Student: The target is the digoxigenin ferredoxin subunit from Actinomycetes: MSFLESLSNALTPGTKVDIADVPVGGGIVLTNGPYVVTQPTEGAFHAFRKNCTHQMRPVNEVTSEGIRCPAHGSVFALSDGHPLCGPAERPLKEAKVEVRGDRLVITG

The starting design is a 90-residue minibinder: SSVEERFFNVLAEMILSEGRKEGLSPAEVQRYLAQLARVRANPNLRRMFFAILKNTREGREILRSMLERASSEEQRRAVEDMIEFLKRLQ

Folding the sequences together gives this model.
């Protein structure tokens, strides 16, 4: 990435995620940001706050079966963050995602 | 602070010099300058930008690249002073 591109990214608000890092049929939990990012089908991106709605603990893993919370085993849907199982009764908080070239910009 | 302002001046100078080297149009160069000016003028954006420079690999790479591109002792000193300033940032 050129100096000007790198500088422009640093000057632009939002969390940047490379699309190549987000598995189709899965997702990633960001280590240096407050988000989990999913791609349930190719090109369909979603982002959520990673604090589990049950006890405000961060989710820790994304698989094809959902977004997993280590506390009490809650699992949330990739597409909209609704609880699939476990004690959590409310969806993960959605964040805004925008595709810009080969990256996602996440805000919210 | 004068450290922050000198640093923003160096960024503007490097946008101009890198734009010339890459053959960018005046409109393309102005877009980068406008991004910089927006951050420079907004305290919240300024704090976020400094946090990126301090705390991320991408930020450290930007600072390293600026040291490599410095064309004068004045530019080099402005970048070095910003690096030191960032170490003290909470």
């Amino acid at each position: 990435m050129s100096f000007l591109e790198s500088l422009s990214n640093a000057l632009t608000p939002g969390t940047k995620v490379d699309i190549a890092d987000v598995p189709v049929g899965g997702g990633i939990v960001l280590t240096n940001g407050p988000y989990v990012v999913t791609q349930p089908t190719e090109g369909a991106f979603h982002a959520f706050r990673k604090n589990c709605t049950h006890q405000m603990r961060p989710v820790n893993e994304v698989t094809s079966e959902g977004i997993r919370c280590p506390a009490h085993g809650s699992v949330f849907a990739l597409s909209d963050g609704h609880p699939l199982c476990g004690p959590a009764e409310r969806p993960l908080k959605e964040a805004k995602v925008e595709v810009r070239g080969d990256r996602l910009v996440i805000t919210g | 602070s004068s450290v922050e302002e000198r640093f923003f001046n160096v960024l503007a100078e490097m946008i101009l010099s890198e734009g010339r080297k890459e053959g960018l149009s005046p409109a393309e160069v102005q877009r980068y300058l406008a991004q910089l000016a927006r951050v420079r003028a907004n305290p919240n954006l300024r704090r976020m930008f400094f946090a990126i420079l301090k705390n991320t690999r991408e930020g450290r790479e930007i600072l390293r690249s600026m040291l490599e591109r410095a064309s004068s002792e004045e530019q080099r000193r402005a970048v070095e002073d910003m690096i030191e300033f960032l170490k003290r940032l909470q």

Where do they meet?

Tutor: At the target's N-terminal helix, where Phe3, Leu4, Leu7, Ala10 and Leu11 offer a hydrophobic surface edged by Ser6 and Ser8. From here on, residues belong to the binder unless marked as the target's. Structures and binding changes alike are a model's predictions, not measurements. Each round modifies the parent, the best design so far.

Student: What does G19F do in round 1?

Tutor: It is predicted to be deleterious. Gly19 in helix 1 only grazes target Leu4, and Phe19 finds no lasting partner. Gln35 gains a hydrogen bond to target Thr12, but the contacts leave the decline unexplained. The parent stays.

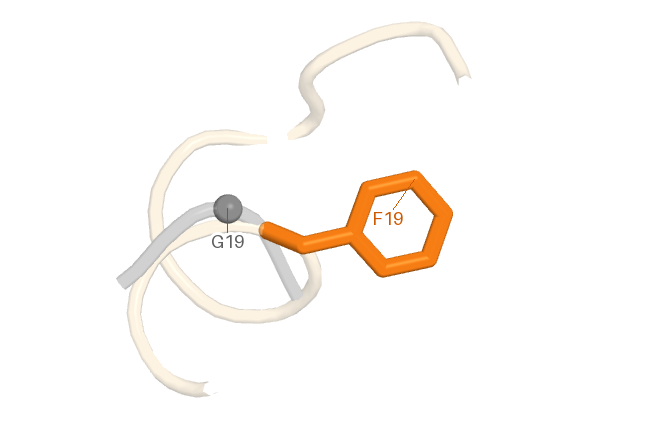
G19F, with the old side chain gray and the new orange; target residues, otherwise blue, are too distant to appear. Here and below, any dashes link polar atoms that lie close in one sampled model; the description keeps to bonds found in a majority of the models.

Student: Round 2, I52Y?

Tutor: That is predicted to be neutral and is not kept. In helix 3, isoleucine and tyrosine both rest against target Ala10, so the ring seems to add little here.

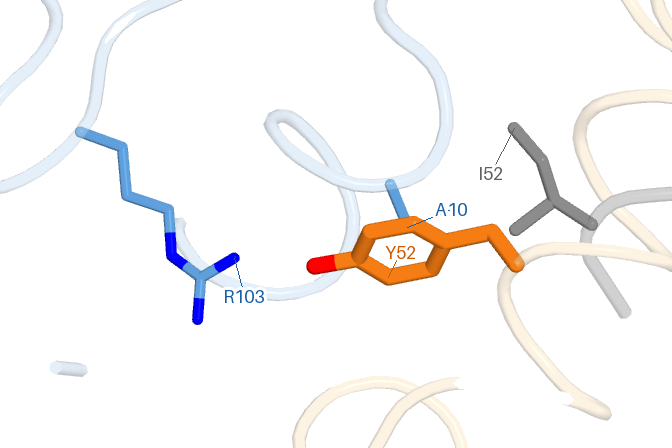
I52Y beside target Ala10 and Arg103.

Student: And E18R in round 3?

Tutor: It is computed to be unfavorable and is dropped. Glu18 in helix 1 lies against target Phe3 and Leu4. With arginine, the binder cannot be placed reliably, so the cause is unclear.

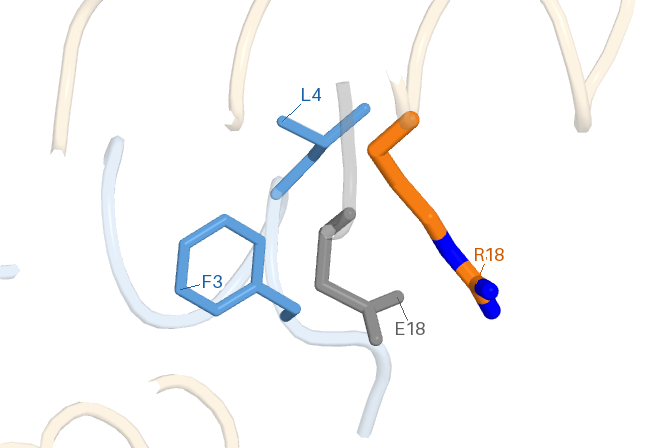
E18R near target Phe3 and Leu4.

Student: Round 4 combines E4K, N9D and I52Y.

Tutor: Together they are predicted to be neutral, and the parent stands. Positions 4 and 9 in helix 1 make no stable target contact before or after, while Tyr52 again takes over the contact with target Ala10.

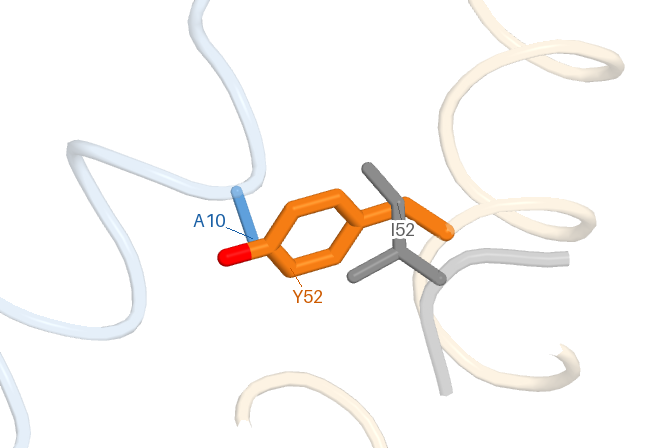
I52Y with target Ala10.

Student: What about R57E and S65G in round 5?

Tutor: This helix 4 pair is also predicted to be neutral and is set aside. Neither residue at 57 engages the target. Glycine loses most of Ser65's contact with target Phe3, while Ile62 picks up target Leu7, perhaps compensating.

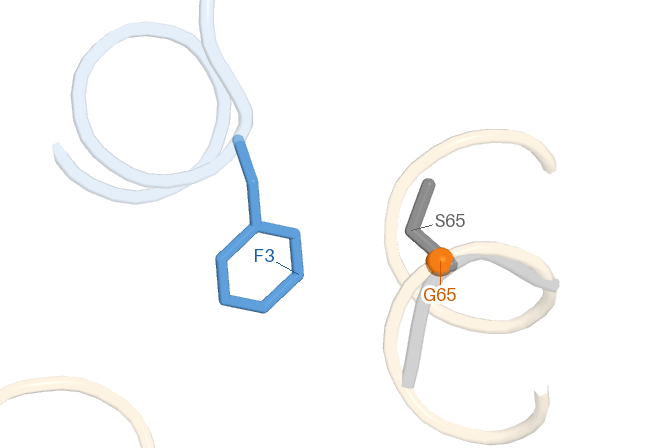
S65G near target Phe3.

Student: Round 6 brings I15F, E18L and L45A.

Tutor: They are predicted to be strongly deleterious and are discarded. In the parent, Ile15 meets target Leu4 and Leu7, Glu18 meets target Phe3 and Leu4, and Leu45 in helix 3 brushes target Pro13. A ring at 15 might crowd the helix, but the variant has no dependable pose to show it.

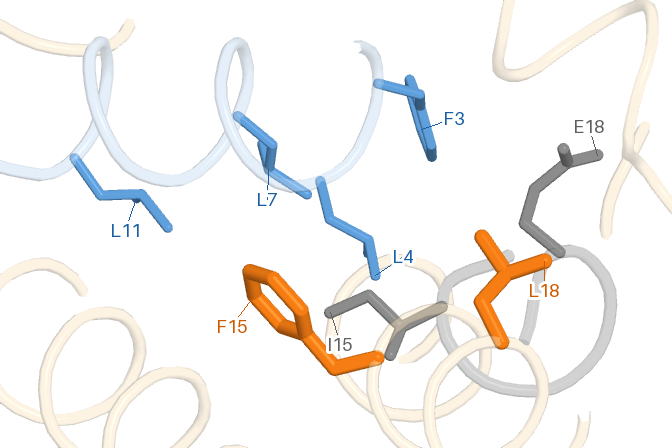
I15F and E18L with target Phe3, Leu4, Leu7 and Leu11.

Student: Round 7 has I15V, E22W and F49D.

Tutor: The set is computed to be highly unfavorable, so the parent remains. Placement is again uncertain. Besides trimming Ile15 and enlarging Glu22 at the rim, it replaces Phe49, which covers target Leu7, Ala10 and Leu11 from helix 3. Burying a charge there is plausibly costly, though that change is not isolated.

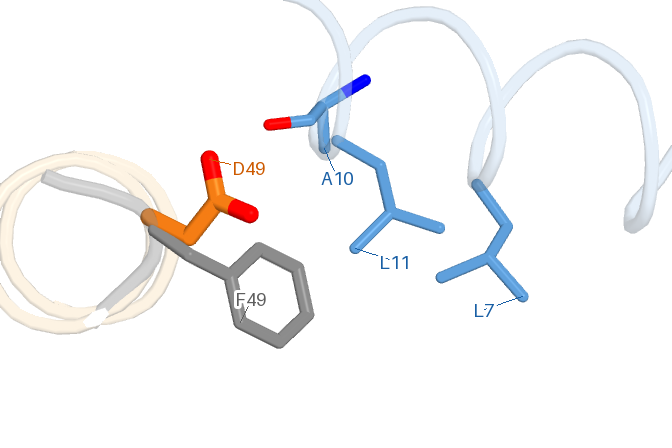
F49D, overlaid on the parent's pose, with target Leu7, Ala10 and Leu11.

Student: How do Y32I, I52Y and T56V fare in round 8?

Tutor: They are predicted to be beneficial and form the new parent. Ile32 in helix 2 keeps target Leu4 but gives up target Ser8. Tyr52 and Val56, at a previously unengaged loop position, both reach Lys16 on a target strand, whose long carbon chain can suit nonpolar neighbors. The Arg57 backbone also hydrogen-bonds to target Asp18, and Gln35 to the backbone of target Ser8. Since I52Y alone is neutral, the gain seems to need at least one companion.

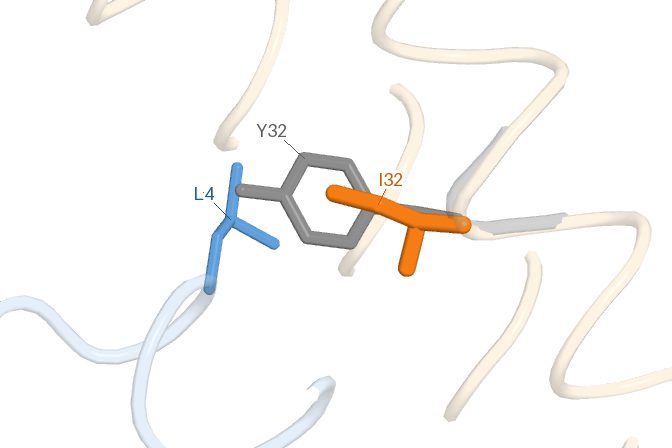
Y32I beside target Leu4.

Student: Round 9, L24K?

Tutor: This loop change is computed to be favorable and carries forward. Both side chains touch target Leu4, so the contacts do not explain it. Lysine may keep the packing while leaving its charged tip in water.

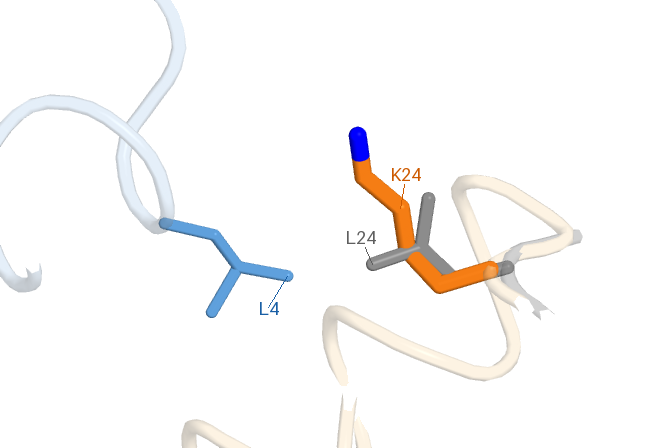
L24K with target Leu4.

Student: Round 10 pairs R57P with R69Y.

Tutor: The pair is predicted to be severely deleterious and is dropped. Tyr69 keeps Arg69's contact with target Phe3, but Pro57 loses the backbone hydrogen bond to target Asp18 and a salt bridge with target Asp102. Proline has neither an amide hydrogen nor a charge, which may contribute. Tyr52 also leaves target Lys16.

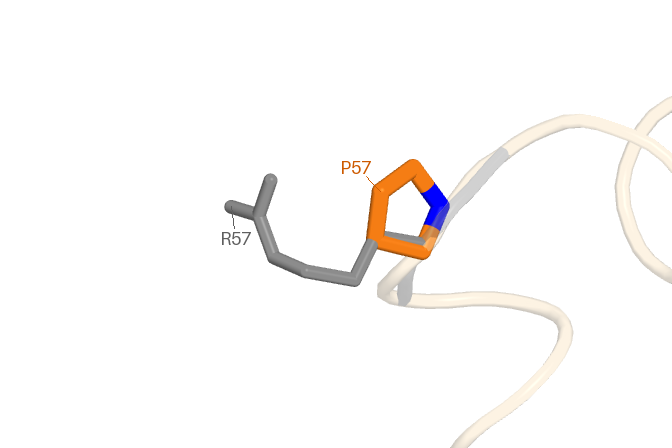
R57P, with no target residue near enough to draw.

Student: What of E4K and I62M in round 11?

Tutor: They are computed to be favorable, and both are kept. Position 4 still has no steady partner. In helix 4, Ile62 touches only target Ser6, whereas Met62 also reaches target Leu7 and Ala10. The longer, flexible chain may fit better, although Ser65 loses target Phe3.

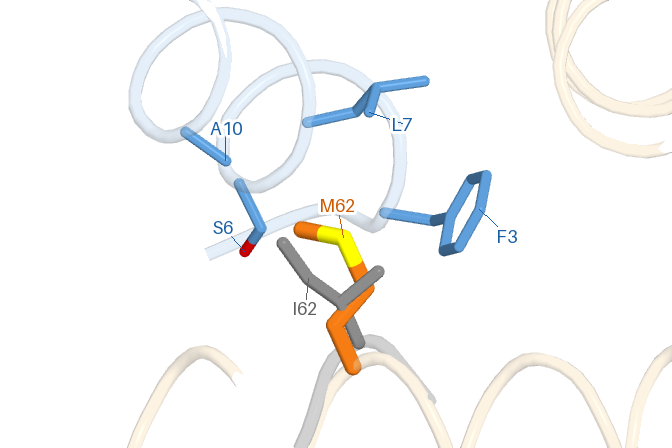
I62M among target Phe3, Ser6, Leu7 and Ala10.

Student: Round 12 makes V56T and M62I.

Tutor: These reversions are predicted to be strongly deleterious, leaving the parent in place. Polar Thr56 loses target Lys16, and Ile62 retreats to target Ser6 alone. Helix 2 also loses contacts with target Leu4 and Ser8. Either reversion could be responsible.

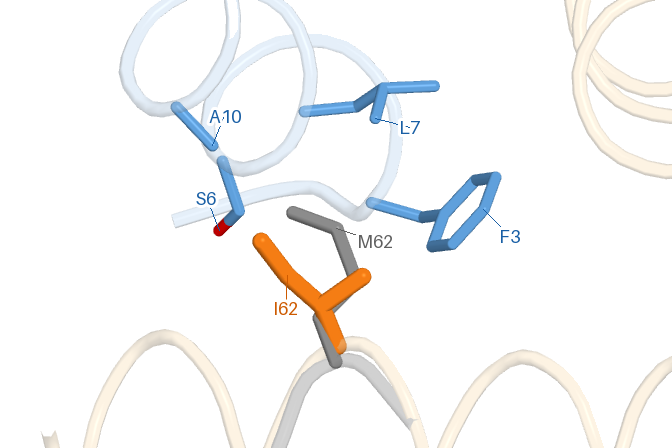
M62I with target Phe3, Ser6, Leu7 and Ala10.

Student: And round 13, E18L with Y52D?

Tutor: That is computed to be very unfavorable and is rejected. The binder sits differently: position 18 moves from target Phe3 and Leu4 to target Leu11, and position 52 leaves target Ala10 and Lys16 to skim target Leu4. Rearranging charged and oily surfaces may undermine the original fit.

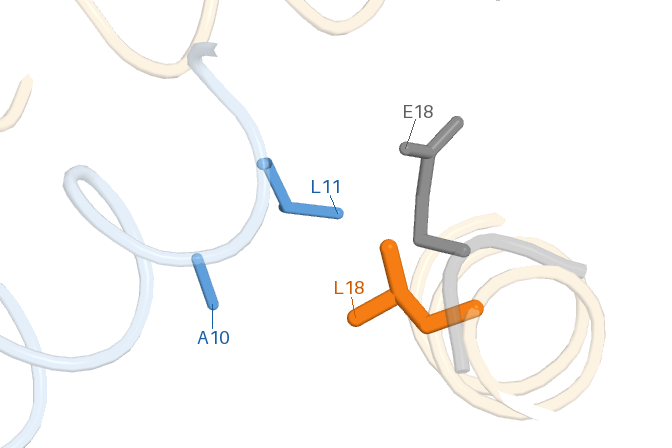
E18L near target Ala10 and Leu11.

Student: Round 14, Y52F?

Tutor: Removing the hydroxyl is predicted to be neutral, so Tyr52 stays. Phenylalanine retains target Ala10 and Lys16, suggesting that the ring does the work.

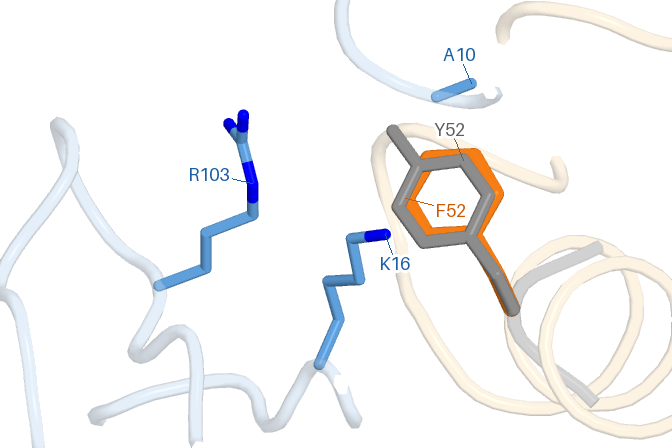
Y52F with target Ala10, Lys16 and Arg103.

Student: Round 15, V56L?

Tutor: It is predicted to be strongly deleterious, and Val56 stays. Leucine keeps target Lys16 and adds target Val17 and Asp18, so lost contact is no explanation. Perhaps compact valine fits this loop better.

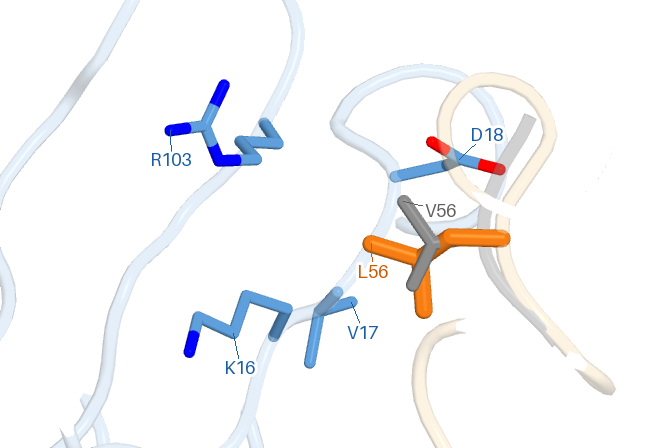
V56L beside target Lys16, Val17, Asp18 and Arg103.

Student: Round 16 combines I15V, G19A, Q35R and M62H.

Tutor: The combination is computed to be favorable and becomes the parent. Val15 keeps target Leu4 but loses target Leu7, and Ala19 remains marginal. Arg35 preserves glutamine's hydrogen bonds to target Ser8 and its contact with target Leu11. His62 trades target Ala10 for target Phe3 and hydrogen-bonds to target Ser6, as a polar ring can. Tyr52 and Glu58 also reach target Asn9. No single change can take the credit.

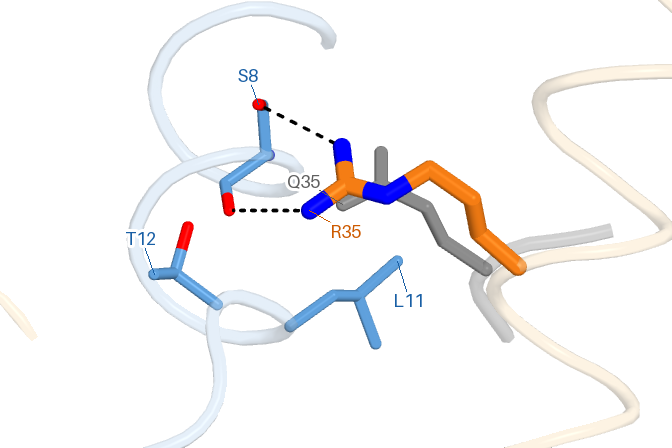
Q35R with target Ser8, Leu11 and Thr12.

Student: What do E58F and M66E do in round 17?

Tutor: These helix 4 changes are computed to be highly unfavorable and are discarded. Phe58 leans on target Arg103 but forfeits glutamate's salt bridge to it and the hydrogen bond to target Asn9. Glu66 still meets target Phe3, though a carboxylate probably suits that ring less than methionine does.

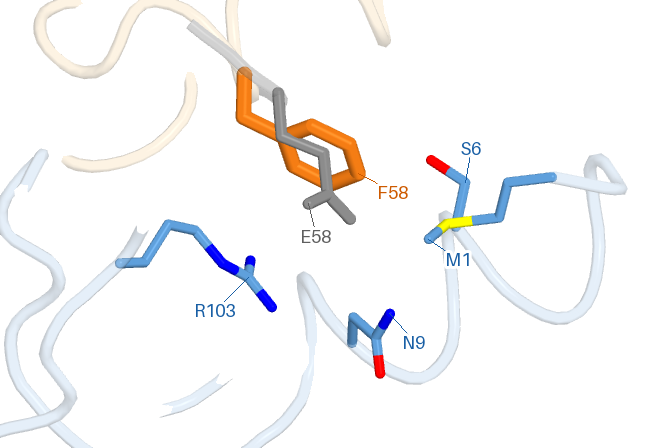
E58F among target Met1, Ser6, Asn9 and Arg103.

Student: Round 18 has Y52I, R57E and H62I.

Tutor: The trio is predicted to be severely deleterious, so the parent holds. Ile52 retains only target Ala10, and Ile62 only target Ser6, without the hydrogen bond. Glu57 loses target Asp18 and Asp102, which may repel it. R57E is tolerated in round 5, plausibly because Arg57 has no partner in that parent.

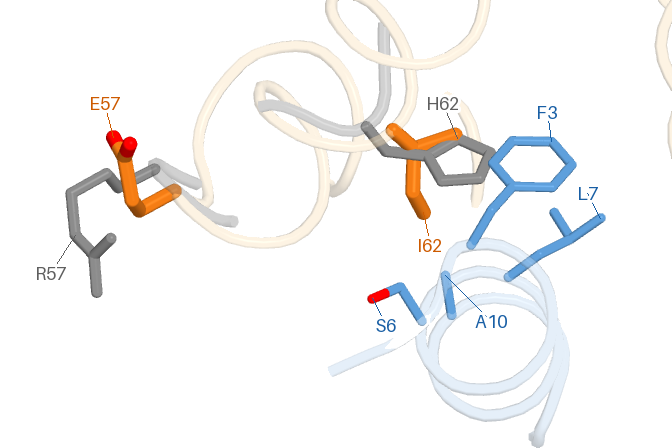
H62I and R57E, with target Phe3, Ser6, Leu7 and Ala10.

Student: Round 19 brings I32V, R47P and E58Q.

Tutor: They are predicted to be neutral and are not adopted. Val32 loosens contact with target Leu4, and position 47 in helix 3 stays unengaged. Gln58 hydrogen-bonds to target Asn9 and Arg103; losing the salt bridge may be offset by relieving repulsion from target Asp102.

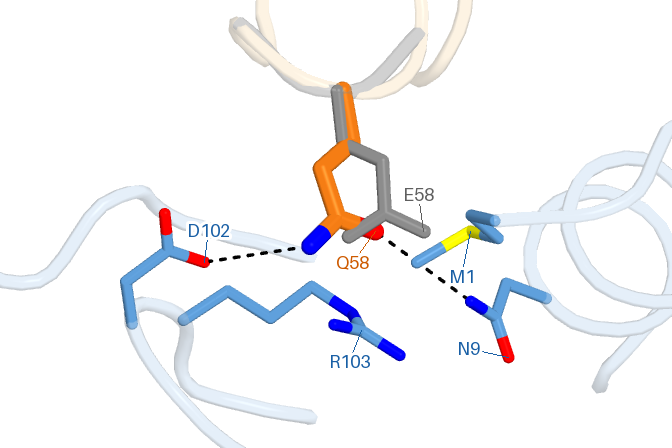
E58Q with target Met1, Asn9, Asp102 and Arg103.

Student: Which design is best overall?

Tutor: The one from round 16, predicted to be far more favorable than the start: SSVKERFFNVLAEMVLSEARKEGKSPAEVQRILARLARVRANPNLRRMFFAYLKNVREGREHLRSMLERASSEEQRRAVEDMIEFLKRLQ

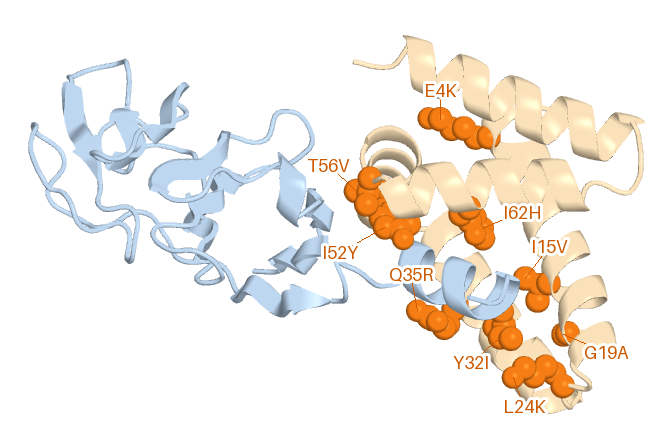
The final complex, with the target pale blue, the binder pale orange and side chains that differ from the start as orange spheres.

Student: So what does this target want from a binder?

Tutor: The predictions favor nonpolar cover for its helix: Met14 and Met66 on target Phe3, Val15 and Ile32 on target Leu4, and Leu36, Val39 and Phe49 on target Leu11. At the edges, they favor side chains that combine packing with polarity: Glu18, Lys24, Arg35 and His62. Beyond the helix, they favor an aromatic ring at 52 and valine at 56 against target Lys16, Arg57 near target Asp18 and Asp102, and glutamate or glutamine at 58 for target Arg103.

They disfavor phenylalanine at 19, arginine at 18 and leucine at 56. Judging from combined changes only, they also disfavor acids at 49, 52 and 66, and giving up the polar contacts at 57 and 58.